Researcher: A tyrosine in one of the target's loops meets both helices of this 86-residue minibinder. The target is TsaE, a tRNA threonylcarbamoyladenosine biosynthesis protein from Eubacterium.

Target sequence: MKITIKTESPEATRRLGADFGSLLSGPHTILLTGGMGAGKTAVTKGIVEGMGIFDDVSSPTYTLVNAYEDGDKKVYHFDLYRLGDPEELYEMGFEDYLREGCSLIIEWPQVACDYPFTSKIIFALDQTEKPEERLITIETEEAAVIDGLKELGW

Starting binder: SLYNFPPLSEEELLRRKARQRRFLDRYHRQALRELFEEADRRGYDFDRDPDGDLSRILREINRQYRRGQRDLERRYFRLYQRDVLQ

Modeller: That tyrosine is target Y62. All structures and effects here come from structure prediction rather than measurement, so real binding may differ. Each trial makes one replacement in the parent sequence, meaning the best binder so far, and only improvements are carried forward.

Researcher: Binder P6, in the opening loop, makes a backbone hydrogen bond to target R99. Does P to E at position 6 improve affinity?

Modeller: No, predicted affinity is steady, and the parent sequence stays. E6 makes the same bond, probably because a backbone contact depends little on the side chain.

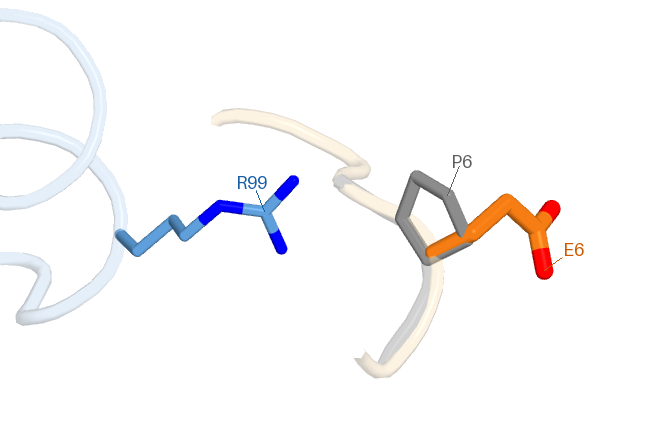
P to E at position 6 beside target R99, with the old side chain gray, the new one orange and target residues blue. These views use one predicted model apiece and draw its polar contacts as dashes; a bond that most other predictions lack is treated as absent in the text.

Researcher: In the binder's first helix, Q20 lies against target M92 and hydrogen-bonds to its backbone and to target Y97. Is Q to A at position 20 worth making?

Modeller: Probably, yes. A gain in binding is predicted, so A20 enters the parent sequence. Alanine only grazes target E91 and M92, but binder R19 gains a hydrogen bond to the target's Y90 backbone, and binder L79 settles against target D96. Binder F5 loses target E95. A small side chain may let the helices seat better, outweighing the lost hydrogen bonds.

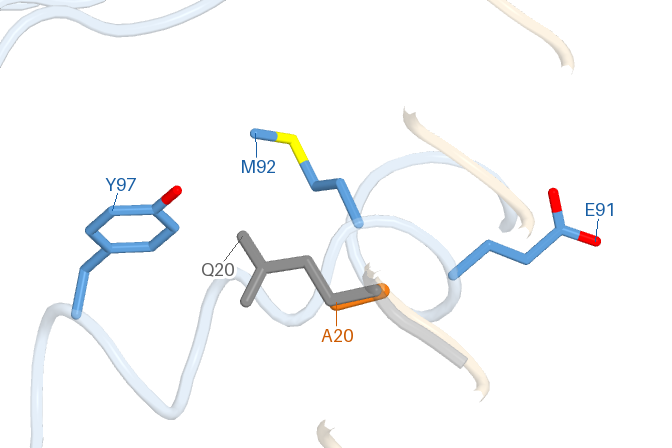
Q to A at position 20, with target E91, M92 and Y97.

Researcher: Binder R66, in the second helix, has no stable contact with the target. How does R to E at position 66 rank against the parent sequence?

Modeller: They look equivalent in predicted binding. Glutamate makes no lasting contact either, which probably explains why reversing the charge matters so little.

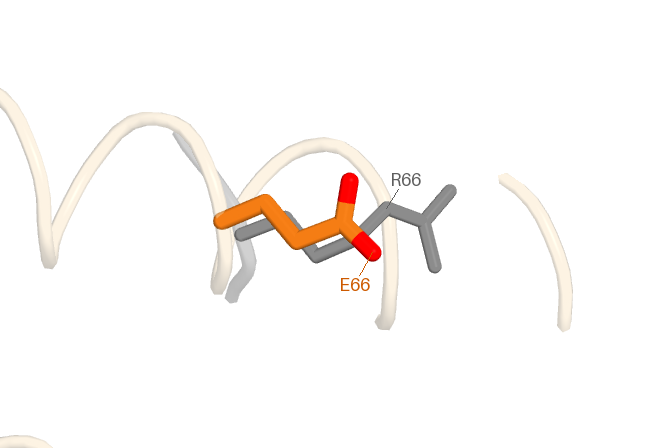
R to E at position 66, with no target residue near enough to draw.

Researcher: Binder R19, in the first helix, rests against target Y90 and E91, hydrogen-bonding to both the side chain and backbone of Y90. What does R to Y at position 19 do?

Modeller: Binding is predicted to weaken, so R19 stays. Tyrosine merely brushes target E91, and both bonds disappear. Binder F5 regains target E95, while binder L2 leaves target T118. A rigid ring probably cannot reproduce arginine's flexible reach and multiple hydrogen-bond donors.

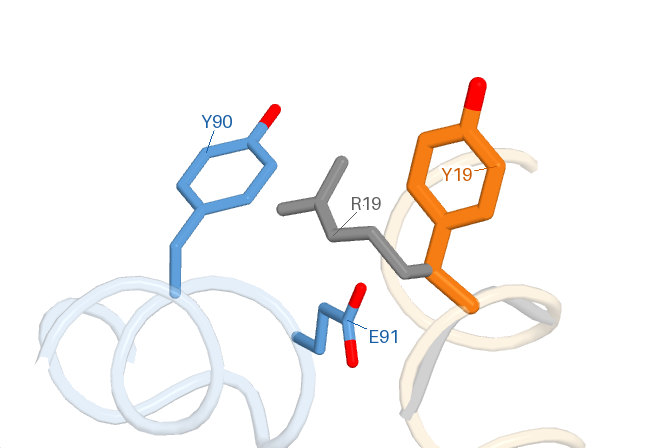
R to Y at position 19, with target Y90 and E91.

Researcher: Binder I57, in the second helix, just grazes target Y62. Is binding lower or higher after I to R at position 57?

Modeller: Neither; it is computed to be essentially the same. Arginine lies against target Y62, and binder F5 picks up target E95, but these added contacts bring no evident benefit.

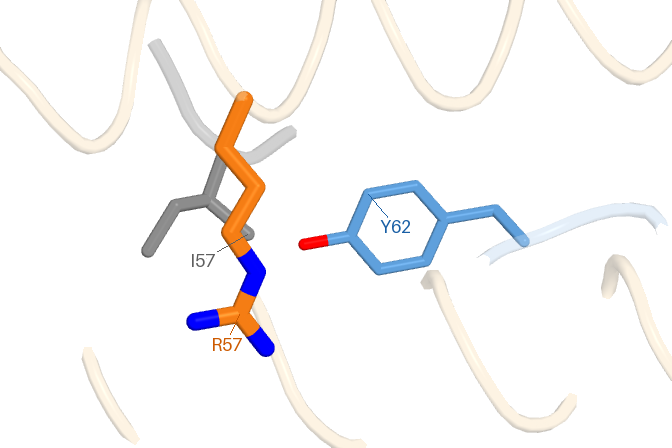
I to R at position 57, with target Y62.

Researcher: Further along that helix, R67 touches target N66 and hydrogen-bonds to the backbone of target A67. Does R to L at position 67 improve affinity?

Modeller: No, modelled affinity holds steady. Leucine has no lasting contact with the target, though binder F5 again reaches target E95. Perhaps the lost hydrogen bond is worth little more than one made to water.

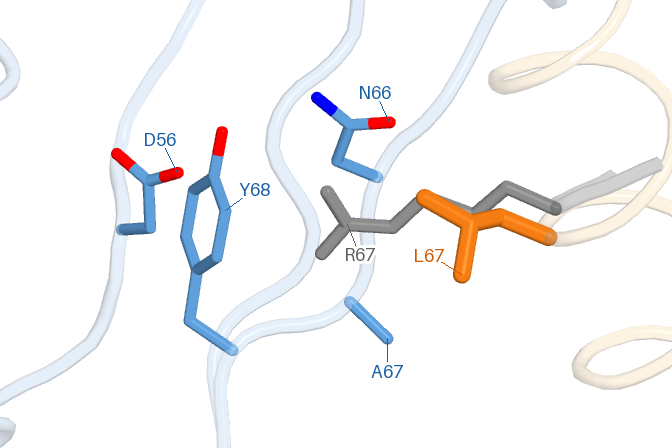
R to L at position 67, with target D56, N66, A67 and Y68.

Researcher: Binder A20 only skims target E91 and M92. Is A to N at position 20 worthwhile?

Modeller: Probably not; binding is predicted to fall, and A20 stays. Asparagine hydrogen-bonds to the target's M92 backbone, and binder F5 recovers target E95, both as with glutamine. Since both amides fare worse than alanine, fitting a larger polar group here may cost more than its bonding repays.

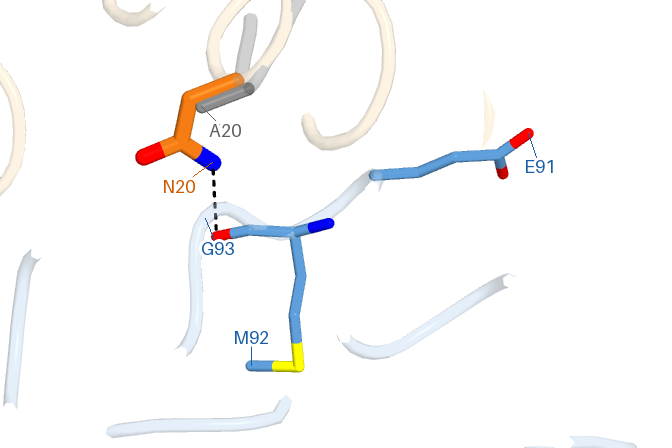
A to N at position 20, with target E91, M92 and G93.

Researcher: L8, in the binder's opening loop, leans on target R99. Which binds more strongly, the parent sequence or the variant with L to S at position 8?

Modeller: Neither, by prediction. Serine hardly reaches target R99 and binder L2 loses target T118, while binder F5 and R16 gain packing against target E95 and D96 respectively. These shifts may cancel.

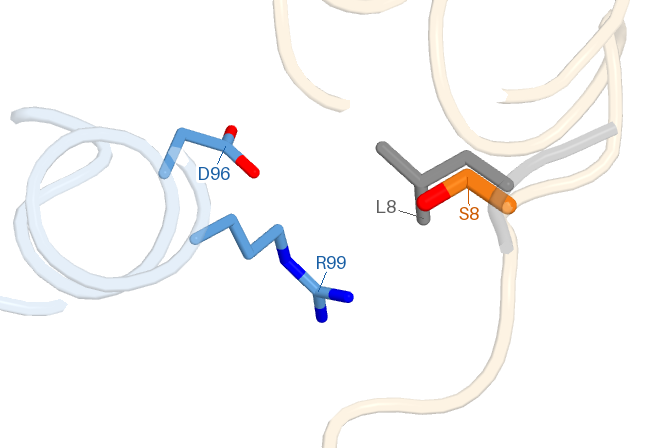
L to S at position 8, with target D96 and R99.

Researcher: Binder Y27, in the first helix, sits against target Y62, L64 and R82 and hydrogen-bonds to the target's T61 backbone. What follows from Y to R at position 27?

Modeller: Predicted binding becomes stronger, and R27 joins the parent sequence. It hydrogen-bonds to the target's Y62 backbone and still touches L64. Binder L24 now meets target T63, binder A31 meets target Y62, and binder R67 forms a salt bridge with target D55. Binder L2, E60 and Q64 lose packing against target T118, Y62 and T63 respectively. Exchanging a ring for a flexible donor may let the first helix fit this target loop better.

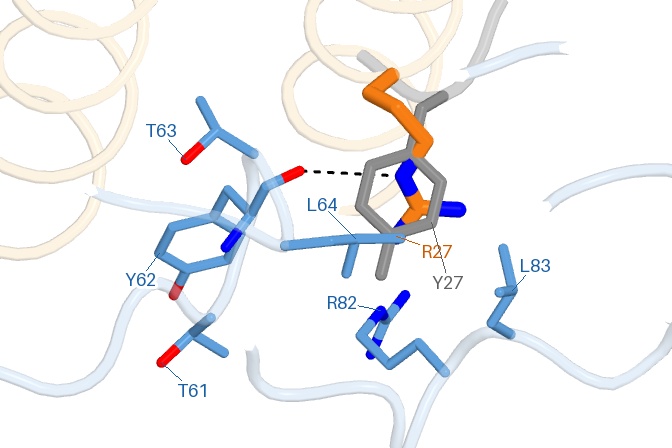
Y to R at position 27, with target T61, Y62, T63, L64, R82 and L83.

Researcher: With binder L24 now against target T63, is binding lower or higher after L to I at position 24?

Modeller: It is expected to be essentially the same. Isoleucine, which branches closer to the backbone, loses that contact, suggesting that it contributes little alone.

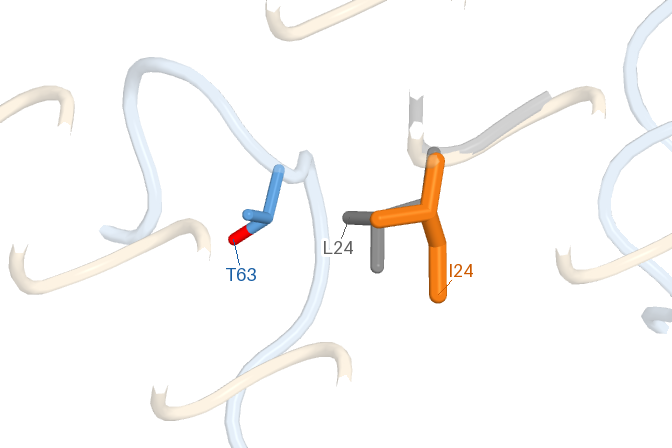
L to I at position 24, with target T63.

Researcher: Binder E34, in the first helix, forms a salt bridge with target R82. Does E to I at position 34 raise affinity?

Modeller: No, predicted affinity is level. Isoleucine finds no steady partner. The bridge may barely repay the cost of drawing two charges out of water.

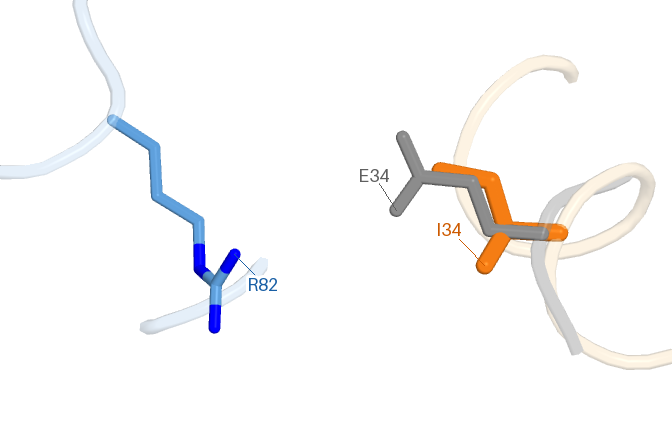
E to I at position 34, with target R82.

Researcher: On the same helix, R26 pairs with the opposite charge of target E91. Is R to Y at position 26 worth it?

Modeller: Not for binding; no change is expected. Tyrosine gives up the salt bridge and only brushes target E88, so this charge pair also seems dispensable.

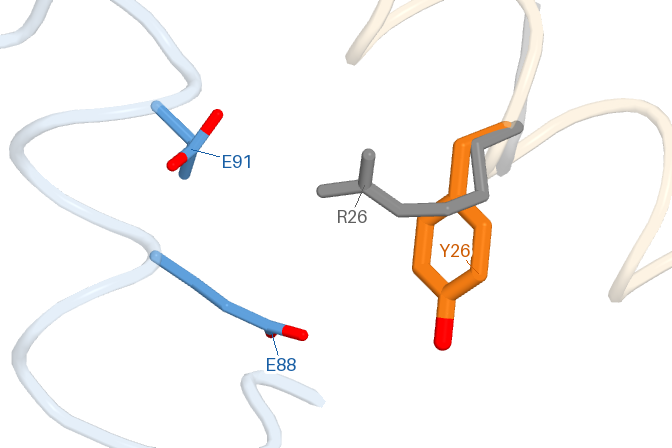
R to Y at position 26, with target E88 and E91.

Researcher: Binder R27 bonds to the target's Y62 backbone and touches L64. Rank R to F at position 27 against the parent sequence.

Modeller: The parent sequence is predicted to bind more strongly and keeps R27. Phenylalanine lies against target Y62, L64 and R82, as tyrosine does, with no hydrogen bond. Binder E60, Q64 and R67 gain packing, but the binder's L24 and A31 contacts and its bridge to target D55 vanish. Both rings seem to impose a similar, less favorable fit.

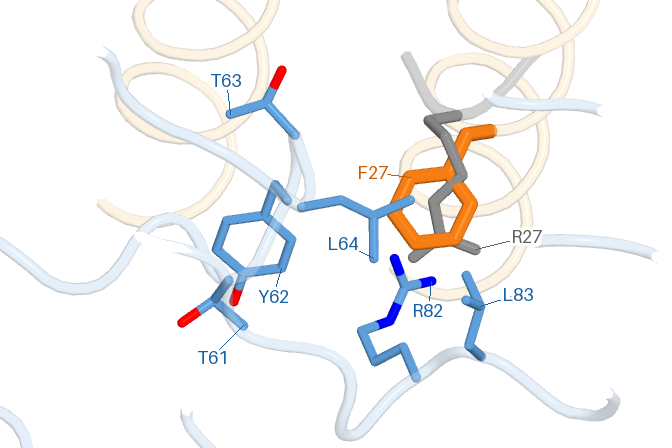
R to F at position 27, with target T61, Y62, T63, L64, R82 and L83.

Researcher: Binder R67 now bridges to target D55, touches target Y68 and bonds to the target's A67 backbone. What is the effect of R to S at position 67?

Modeller: None on predicted binding, although serine loses all those contacts. That agrees with the leucine result, and suggests that the D55 bridge is not the main benefit of binder R27.

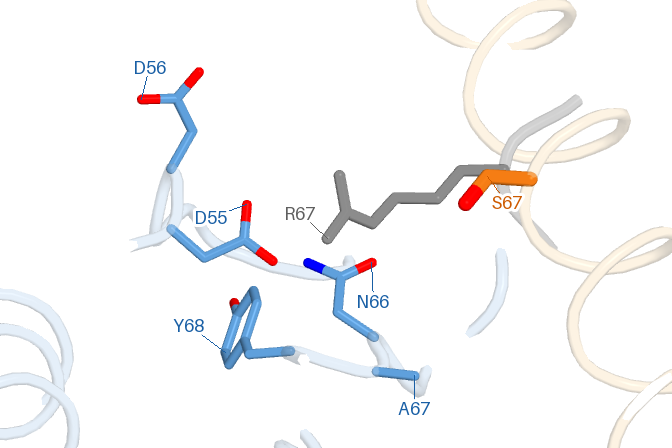
R to S at position 67, with target D55, D56, N66, A67 and Y68.

Researcher: Binder D71, in the second helix, touches target A67 and hydrogen-bonds to its backbone. Is binding lower or higher after D to E at position 71?

Modeller: Neither, as modelled. The longer glutamate still touches target A67 but bonds to target Y76 instead, and approaches the like charge of target E100. Binder R74 takes over from R78 in pairing with target E69. The exchanges probably balance.

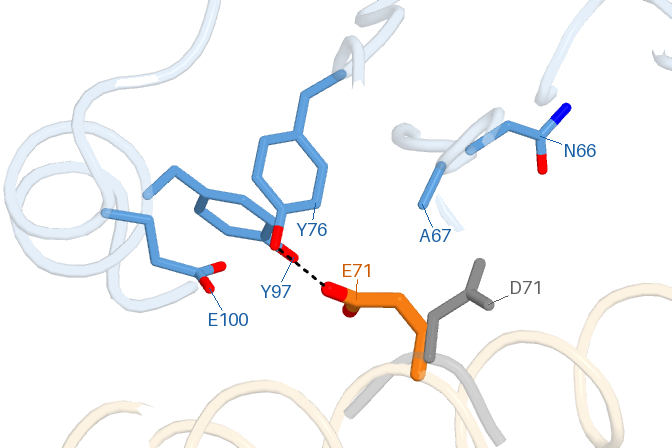
D to E at position 71, with target N66, A67, Y76, Y97 and E100.

Researcher: Binder F23, in the first helix, nestles among target L64, L83, E88, E91 and M92. Does F to W at position 23 improve affinity?

Modeller: No, computed affinity is steady. Tryptophan trades target L83 for T63 and hydrogen-bonds to E88, keeping the other contacts. This partly hydrophobic patch appears to accept either ring.

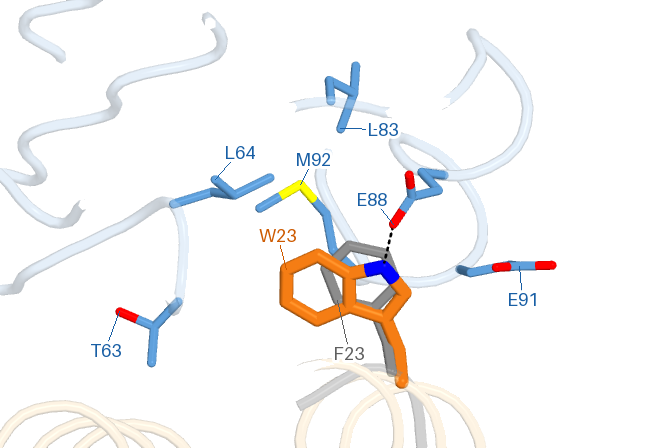
F to W at position 23, with target T63, L64, L83, E88, E91 and M92.

Researcher: Binder R78, in the second helix, forms salt bridges with target E69 and E100, bonds to target Y76 and lies against the target's positive K74. Is R to H at position 78 worth making?

Modeller: Not for binding; no change is predicted. Histidine touches and hydrogen-bonds to target E100. Target E69 pairs with binder R74, though it also sits near the negative binder D71. The substitute bridge and reduced repulsion from target K74 may offset the losses.

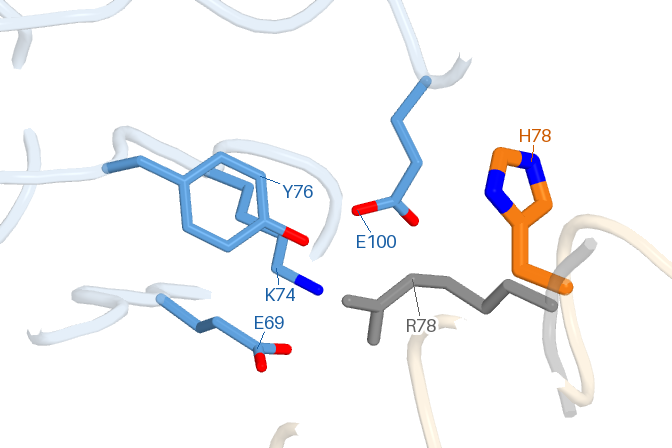
R to H at position 78, with target E69, K74, Y76 and E100.

Researcher: F5, in the binder's opening loop, covers target E95, L98 and R99. How does F to M at position 5 compare with the parent sequence?

Modeller: Their predicted binding looks equivalent. Methionine keeps only target R99, and the contacts do not explain why that loss is tolerated.

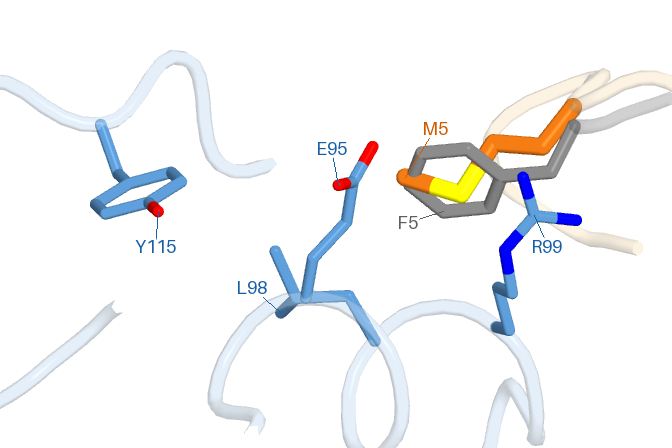
F to M at position 5, with target E95, L98, R99 and Y115.

Researcher: Which design is best overall?

Modeller: The one combining Q to A at position 20 with Y to R at position 27. It is predicted to bind far better than the starting binder, and its interface is modelled with confidence.

Final binder: SLYNFPPLSEEELLRRKARARRFLDRRHRQALRELFEEADRRGYDFDRDPDGDLSRILREINRQYRRGQRDLERRYFRLYQRDVLQ

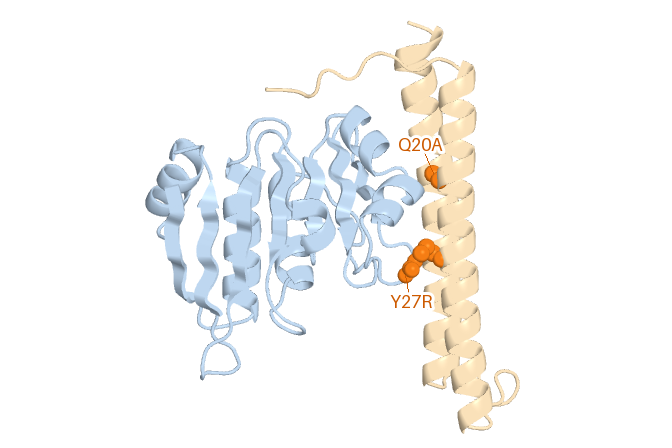
The final complex, with the target pale blue, the binder pale orange and the side chains that differ from the start as orange spheres.

Researcher: What does this target want from a binder?

Modeller: The predictions favor three features on the binder's first helix: arginine at 19 to hydrogen-bond with target Y90, a small alanine at 20 beside target M92, and arginine at 27 to reach the target's Y62 backbone. Between them, position 23 accepts phenylalanine or tryptophan against target L64 and M92.

Binder Q64 also bonds along the target's Y62 loop, binder Y3 lies against target L98, F117 and T118, and binder R75 and Y76 engage target Y97 and D96, although no trial tests their importance. The salt bridges from binder positions 26, 34, 67 and 78 look dispensable when replaced one position at a time.

The predictions argue against tyrosine at 19, glutamine or asparagine at 20, and tyrosine or phenylalanine at 27. They seem to favor side chains that let the first helix seat well over those that simply add contacts.